# Reading the changes in a nanobody against a KTSC domain protein

The target is a KTSC domain-containing protein from Bacteroidota.

Target sequence: MIKHLHIIFFLFLAACNSGGSNPENADRISCGHIPENFSSYHEAISVIEKSDFKYSDDVNTTRSSWIRGARFYSCSGNEGYFIIETDNGIYIHKNMPVHVWNAFKTADSFGRFYNAYIKNNYQLLLN

Starting nanobody, numbered sequentially rather than by an antibody scheme: QVQLQESGGGLVQAGGSLRLSCAASGNTFNLYTMGWYRQAPGKEREFVAAIGRLFGTKYADSVKGRFTISRDNAKNTVYLQMNSLKPEDTAVYYCASNRGKYWGQGTQVTVSS

Here is the predicted structure of the unmutated complex.
Amino acid sequence: MIKHLHIIFFLFLAACNSGGSNPENADRISCGHIPENFSSYHEAISVIEKSDFKYSDDVNTTRSSWIRGARFYSCSGNEGYFIIETDNGIYIHKNMPVHVWNAFKTADSFGRFYNAYIKNNYQLLLN
Amino acid sequence: QVQLQESGGGLVQAGGSLRLSCAASGNTFNLYTMGWYRQAPGKEREFVAAIGRLFGTKYADSVKGRFTISRDNAKNTVYLQMNSLKPEDTAVYYCASNRGKYWGQGTQVTVSS
């Protein structure tokens, strides 16, 4: 009886580490406390990935020959951060409207859409 | 500029295992998609595996299920675990970033039957 309880408890703890919130986790960054500026793209991506956003979304990119994945993160639900990873590396954009994200998700070509509508817009400025 | 240094190659019998390491220097390892390529004598260099920062891995069909790529961003290191090795896996293995913009010097893997 006790052995089954320990196994179940251990398995649930391990399984919940990705989605569960710990109230004592001081490393979480909530909406309103996300830094306005960053000194590097590495810092920006790291901070955004560990921040608690009110809205987050991703898209299945298996149909793309060179896009590995993309995610959208928003506090307001109106605009947010866009992170895209390609065969070359990972890129982050700021203040991208949600309607641009929704159009990207349904684009015939993720790569052509990115190059035409996102790449040169919504720039994250470094300090 | 990125500098890449491979290690862990050697001689192994068929069915055996090796783990390759690639230590990276420079300021942008964590942003790059990293990979492994190989070149057998008399053949063109070919893709083996790649790993991104956030979104998953990619493998050549010939190594899928036998090889595993991983990365340790804190150590600026990418790994290739090679299991169930075959004589056909004999090659010089190269670490690469940005689909071959930066290359390591290569490490020899020899699989004897």

All structures and binding changes here are computed predictions, not measurements.

## Gly56Ser, Lys58Ser, Asn98Leu and Gly100Asp

The starting nanobody has no reliably modelled position on the target, so its contacts are unknown. With these changes to its CDR2 and CDR3 loops, would it be predicted to hold on more firmly?

No, less firmly, and its placement stays uncertain. Replacing two glycines restricts the backbone, but no contact explains the loss.

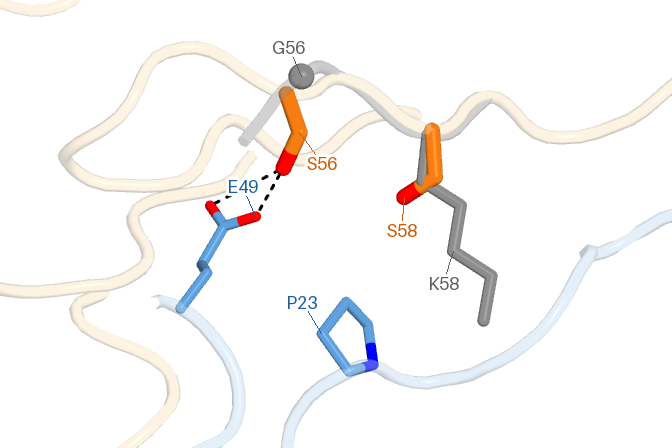
Lys58Ser and Gly56Ser with target Pro23 and Glu49; close-ups show old side chains in gray, new ones in orange and target residues in blue. Each close-up shows one of several predicted models, with close polar atoms joined by dashes; the text counts only contacts that most of the models share.

## Asn30Ile and Arg53Lys

The parent sequence, meaning the best design so far, is still the original. Is a greasier CDR1 and a different cation in CDR2 predicted to enhance affinity, reduce it or leave it alone?

To reduce it. Both changes give up hydrogen-bonding groups, though no partners can be identified.

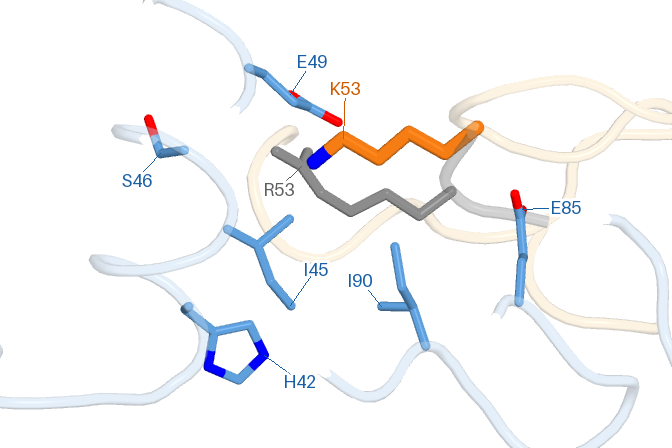
Arg53Lys with target Ile45, Glu49 and Glu85.

## Leu54Tyr, Gly56Ser, Lys58Tyr and Asn98Gly

This mutant adds two aromatic rings to CDR2 and removes a CDR3 side chain. Would dropping it mean missing a better binder?

No, predicted binding declines. Tyrosine can both pack and hydrogen-bond, but neither ring finds a dependable site.

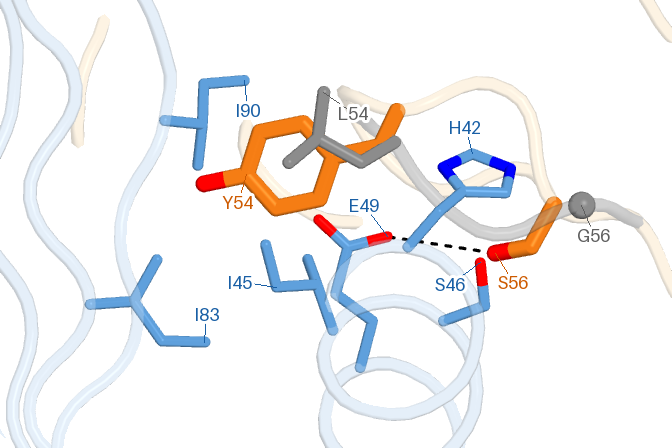
Leu54Tyr and Gly56Ser with target His42, Ile45 and Glu49.

## Arg53Tyr, Leu54Lys, Phe55Leu and Asn98Val

Here CDR2's positive charge moves along one position, Phe55 loses its ring and CDR3 gains a hydrophobic residue. Would the modelled grip tighten?

No, it loosens. With the interface unresolved, no single change can be blamed.

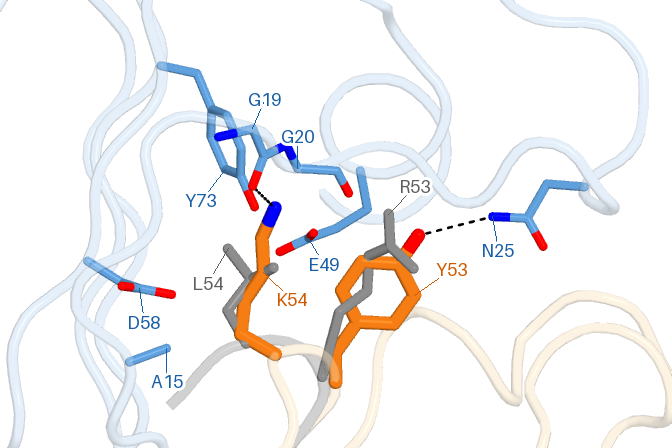
Leu54Lys and Arg53Tyr with target Asn25, Glu49 and Asp58.

## Thr33Ile, Arg53Asp, Leu54Phe and Arg99Asp

Two binder arginines turn acidic, while positions 33 and 54 gain hydrophobic bulk. Is the predicted effect on affinity favorable, unfavorable or neutral?

Unfavorable. The charge reversals could repel acidic target residues, but there is no trustworthy structure to confirm it.

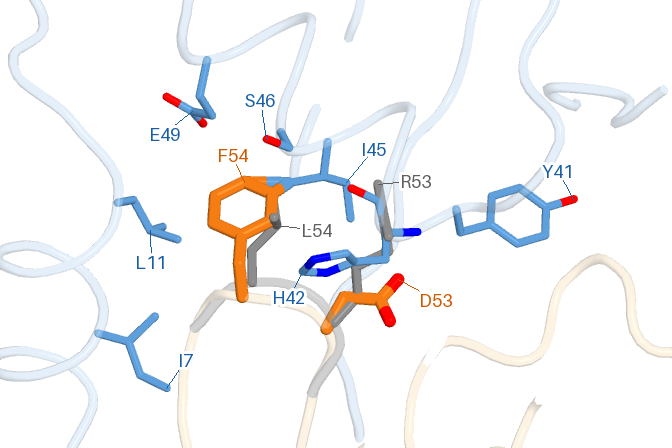
Leu54Phe and Arg53Asp with target Tyr41, Ile45 and Glu49.

## Tyr32Trp and Arg53Ser

CDR1 gets a larger ring, and CDR2 trades a long cation for a small hydroxyl. Would skipping this mutant overlook an improvement?

No, it is expected to bind more weakly. Every mutant replacing Arg53 has lost ground, though always with other changes present.

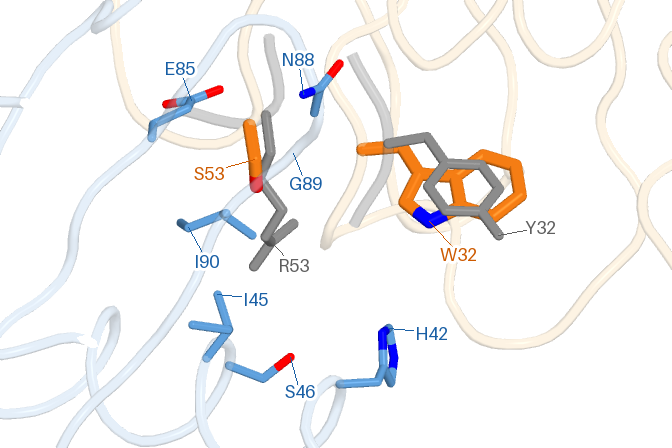
Arg53Ser and Tyr32Trp with target His42, Glu85 and Ile90.

## Thr33Ala, Leu54Phe, Asn98Leu and Gly100Asn

These changes remove a CDR1 hydroxyl, add hydrophobic surface to CDR2 and CDR3, and replace a flexible glycine. Would the nanobody attach more firmly?

No, less firmly in the prediction. Greasy surface helps only where it fits, and no clear fit emerges.

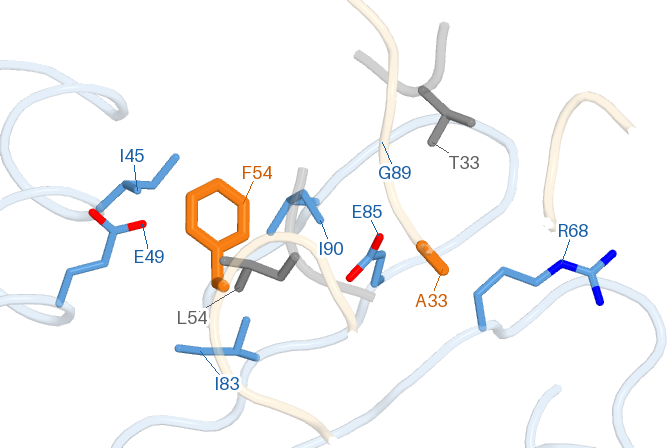
Leu54Phe and Thr33Ala with target Ile45, Glu85 and Ile90.

## Thr33Ala, Leu54Phe, Lys58Arg and Asn98Leu

Three of those changes return, now with Gly100 intact and an arginine preserving the charge at 58. Does computed affinity rise, fall or hold?

It falls. The shared trio comes under suspicion, but the contacts remain unknown.

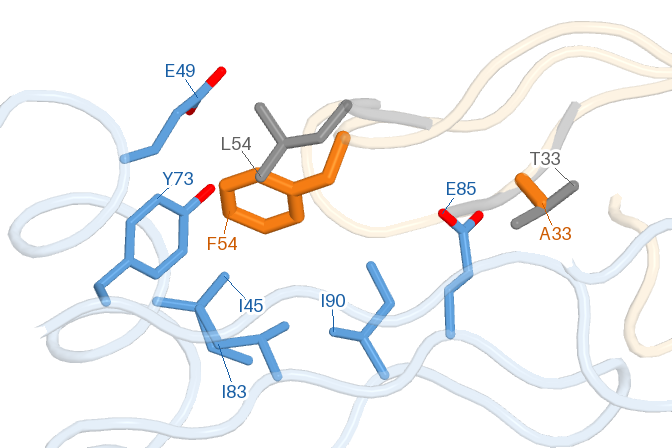
Leu54Phe and Thr33Ala with target Glu49, Tyr73 and Ile83.

## Thr33Asn and Phe55Tyr

An amide replaces a hydroxyl in CDR1, and a CDR2 ring gains a hydroxyl. Would setting this pair aside cost us a better binder?

No, predicted binding is about the same, and the parent sequence stays. Neither design docks convincingly, so the tie says little about what these positions tolerate.

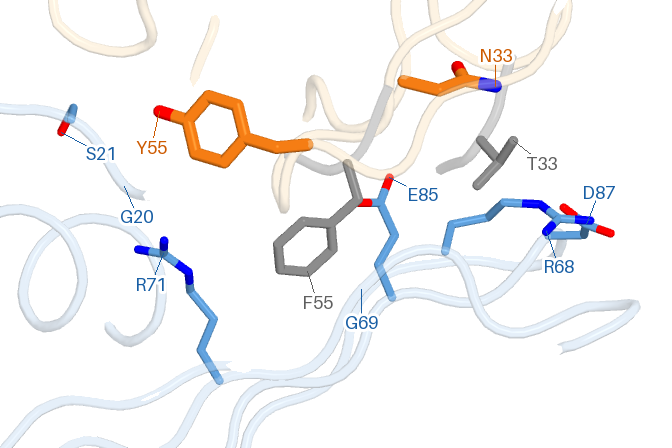
Phe55Tyr and Thr33Asn with target Arg68, Glu85 and Asp87.

## Arg53Lys and Lys58Tyr

Both changes affect CDR2 cations, shortening one and making the other a neutral ring. Would the predicted hold be firmer?

No, weaker. Losing positive charge may matter, although the uncertain model reveals no broken salt bridge.

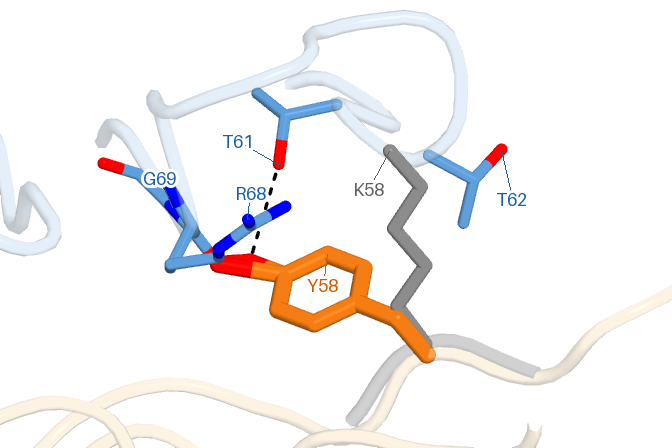
Lys58Tyr with target Thr61, Thr62 and Arg68.

## Leu54Tyr and Lys58Tyr

The two CDR2 tyrosines now come without the changes at 56 and 98. Should we expect higher, lower or unchanged affinity?

Lower, again without a settled interface. Sparing Gly56 and Asn98 does not rescue the pair.

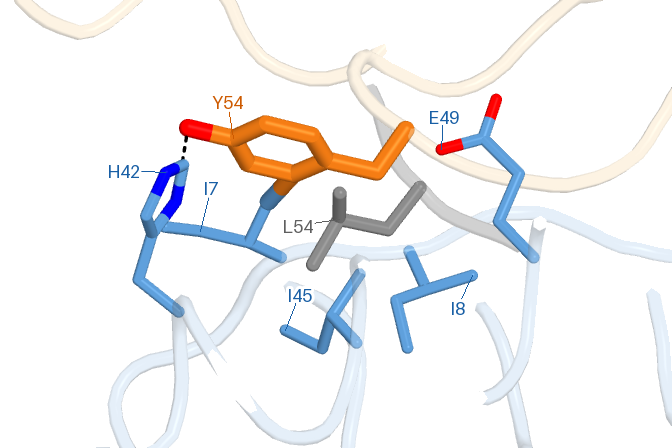
Leu54Tyr with target His42, Ile45 and Glu49.

## Phe29Asp, Leu54Tyr, Gly56Ser and Asn98Leu

This mutant keeps Lys58, alters CDR2 and CDR3, and puts an acid in place of a CDR1 ring. Would leaving it out forfeit a gain?

No, modelled binding declines. Phe29 often supports CDR1 from within in nanobodies, so aspartate might unsettle the loop, but that is conjecture.

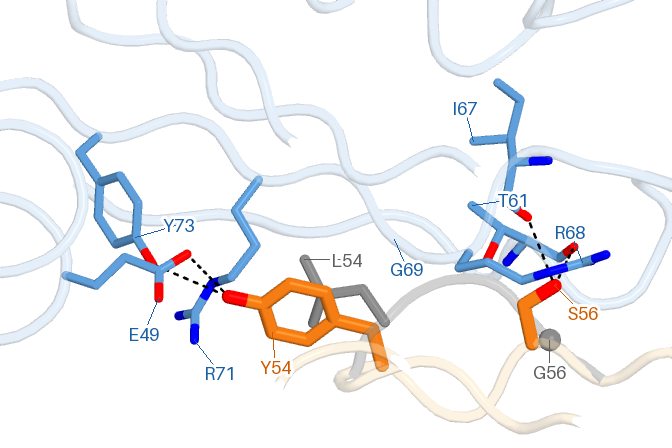
Leu54Tyr and Gly56Ser with target Glu49, Arg68 and Arg71.

## Tyr32Met and Leu54Phe

CDR1 exchanges a ring for a flexible chain, while CDR2 gains a ring. Would that secure the target more firmly?

No, less firmly by prediction. No credible binding arrangement appears, so the cause stays open.

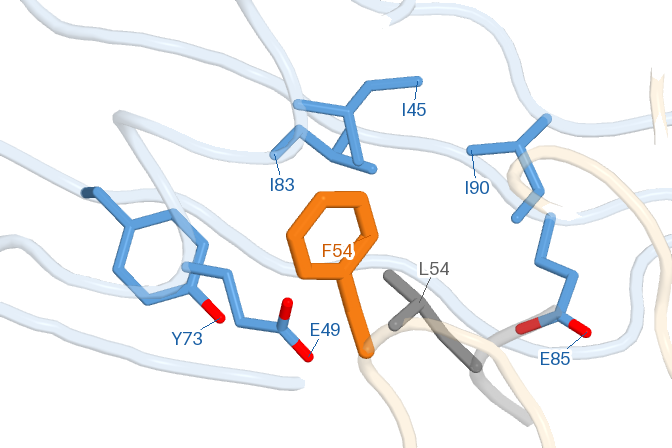
Leu54Phe with target Ile45, Tyr73 and Ile90.

## Leu31Arg, Gly52Phe, Leu54Tyr and Asn98Gly

CDR1 gains a cation, CDR2 gains two rings and CDR3 loses a side chain, all at positions without known contacts. Is this mutant predicted to enhance affinity, reduce it or be neutral?

To enhance it greatly. A well-defined complex appears, and this mutant becomes the parent sequence.

Binder Arg31 lies against target Tyr41 and forms a backbone-to-backbone hydrogen bond with Ile90. Binder Phe52 rests on target Arg68, Glu85 and Asp87, offering a broad face that glycine lacks. Binder Tyr54 hydrogen-bonds to Glu49 on a target helix and packs against it, Arg71 and Ile90, while its backbone bonds to Glu85. Binder Gly98 only grazes target Asn88.

Rings plausibly suit this surface because long charged side chains also offer flat or hydrocarbon portions to lean on. Yet Leu54Tyr and Asn98Gly both appeared in losing mutants, so any benefit from them depends on context. Leu31Arg and Gly52Phe are the newcomers and may anchor the complex, though neither is tested alone.

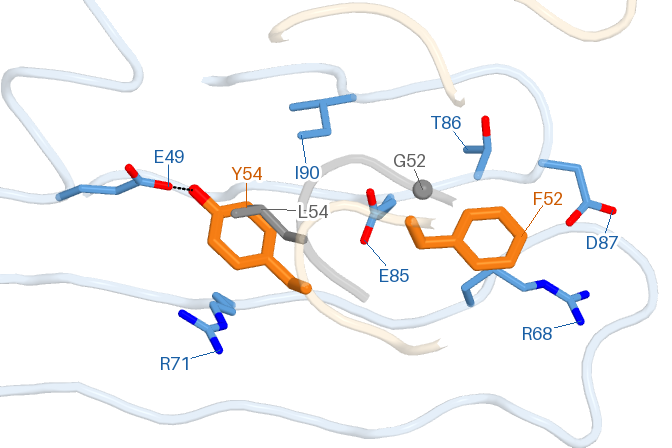
Leu54Tyr and Gly52Phe with target Glu49, Arg68, Glu85, Asp87 and Ile90.

## Phe29Asp, Arg31Leu, Phe52Gly and Lys58Tyr

Binder Phe29 has no lasting target contact, while Arg31 meets Tyr41 and Ile90, and Phe52 covers Arg68, Glu85 and Asp87. Binder Lys58 forms a salt bridge with target Asp87 but sits near the like charge of Arg68. Would discarding this mutant mean missing a better binder?

No, predicted binding declines sharply, and the defined interface is lost. Tyr54 and Gly98 remain but cannot sustain it. That fits an anchoring role for Arg31 and Phe52, although the missing salt bridge or the acid at 29 could also contribute.

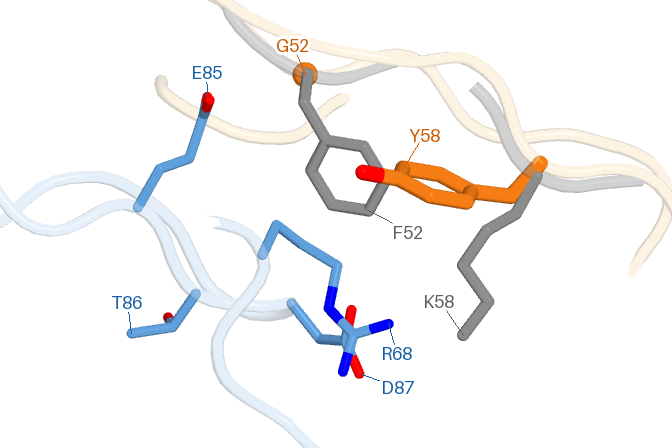
Lys58Tyr and Phe52Gly with target Arg68, Glu85 and Asp87.

## Arg31Glu, Thr33Ser, Lys58Ala and Arg99Ile

Binder Arg31 leans on target Tyr41, Lys58 pairs with Asp87, and Arg99 lies against Asp87 and Asn88. Binder Thr33 hydrogen-bonds to the target backbone at Thr86, Asp87 and Gly89, and its own backbone bonds to Asn88. Would replacing all four give a firmer predicted hold?

No, a far weaker one, with no reliable placement. Removing three cations and adding an acid probably suits the region around Asp87 poorly. Serine keeps threonine's hydroxyl but lacks the methyl group that may orient it; its share of the loss is unknown.

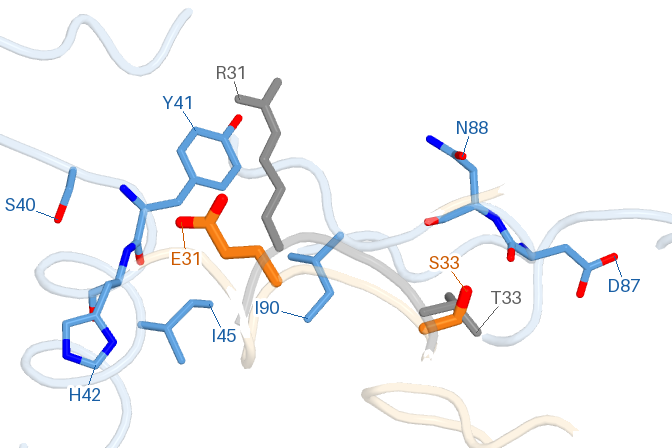
Thr33Ser and Arg31Glu with target Tyr41, Asp87, Asn88 and Ile90.

## Thr33Asn and Phe55Tyr on the current parent sequence

Binder Thr33 bonds to the target backbone from Thr86 to Gly89. Binder Phe55 lies across target Arg68, Gly69, Ala70, Arg71 and Glu85, and its backbone bonds to Glu85. Is this pair now predicted to help, hurt or make no difference?

To hurt badly, leaving no dependable complex. Asparagine may be unable to reproduce threonine's close hydrogen bonds, or tyrosine's hydroxyl may crowd the target strand. The same pair was neutral earlier, presumably because there was no established fit to spoil.

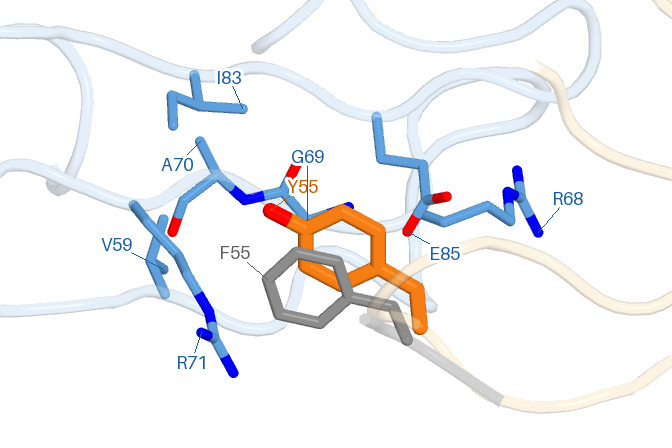
Phe55Tyr with target Arg68, Gly69, Ala70, Arg71 and Glu85.

## Gly26Tyr and Ile51Val

Binder Gly26, in CDR1, just brushes target His42, and Ile51, in CDR2, makes no persistent contact. Would passing over this mutant mean missing a better binder?

Yes, keep it: it is predicted to bind better and becomes the parent sequence. Binder Tyr26 packs against His42 on the target helix, while Val51 stays out of steady contact. The added ring is the likelier cause, though an indirect effect of the smaller valine cannot be excluded.

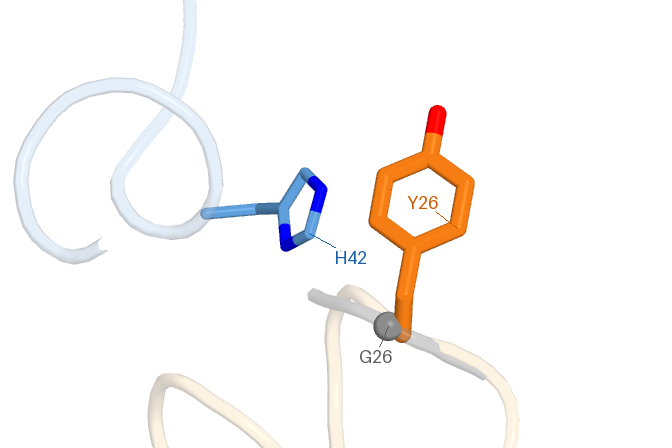
Gly26Tyr with target His42.

## What this target wants from a binder

The best design carries Gly26Tyr, Leu31Arg, Ile51Val, Gly52Phe, Leu54Tyr and Asn98Gly. Its interface is confidently modelled, and its predicted binding far exceeds that of the start.

Final sequence: QVQLQESGGGLVQAGGSLRLSCAASYNTFNRYTMGWYRQAPGKEREFVAAVFRYFGTKYADSVKGRFTISRDNAKNTVYLQMNSLKPEDTAVYYCASGRGKYWGQGTQVTVSS

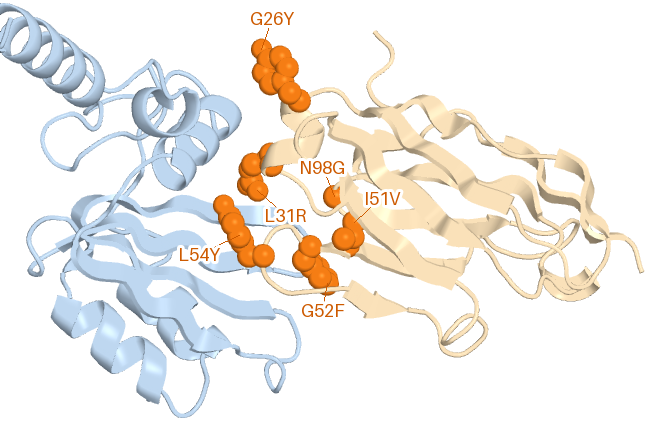
The whole final complex, with the target in pale blue, the binder in pale orange and side chains that differ from the start as orange spheres.

The predictions favor an aromatic CDR2. Binder Phe52 and Phe55 cover the target surface around Arg68 and Glu85, and Tyr54 adds a hydrogen bond to Glu49. Between them, Arg53 forms a salt bridge with Glu49 and packs on Ile45 and Ile90. The backbone at binder positions 53 to 55 bonds to target Glu85.

In CDR1, they favor a ring at 26 and a polar Asn30 against target His42, a long Arg31 against Tyr41 and Tyr91, and a compact Thr33 bonding to the backbone around Asn88. Beside target Asp87, they favor keeping the binder's positive Lys58 and Arg99.

They disfavor combinations that strip those cations, remove the ring at 52, or alter Thr33 and Phe55 together, however mild that looks. Because every mutant combines changes, these preferences are inferences about residues working together.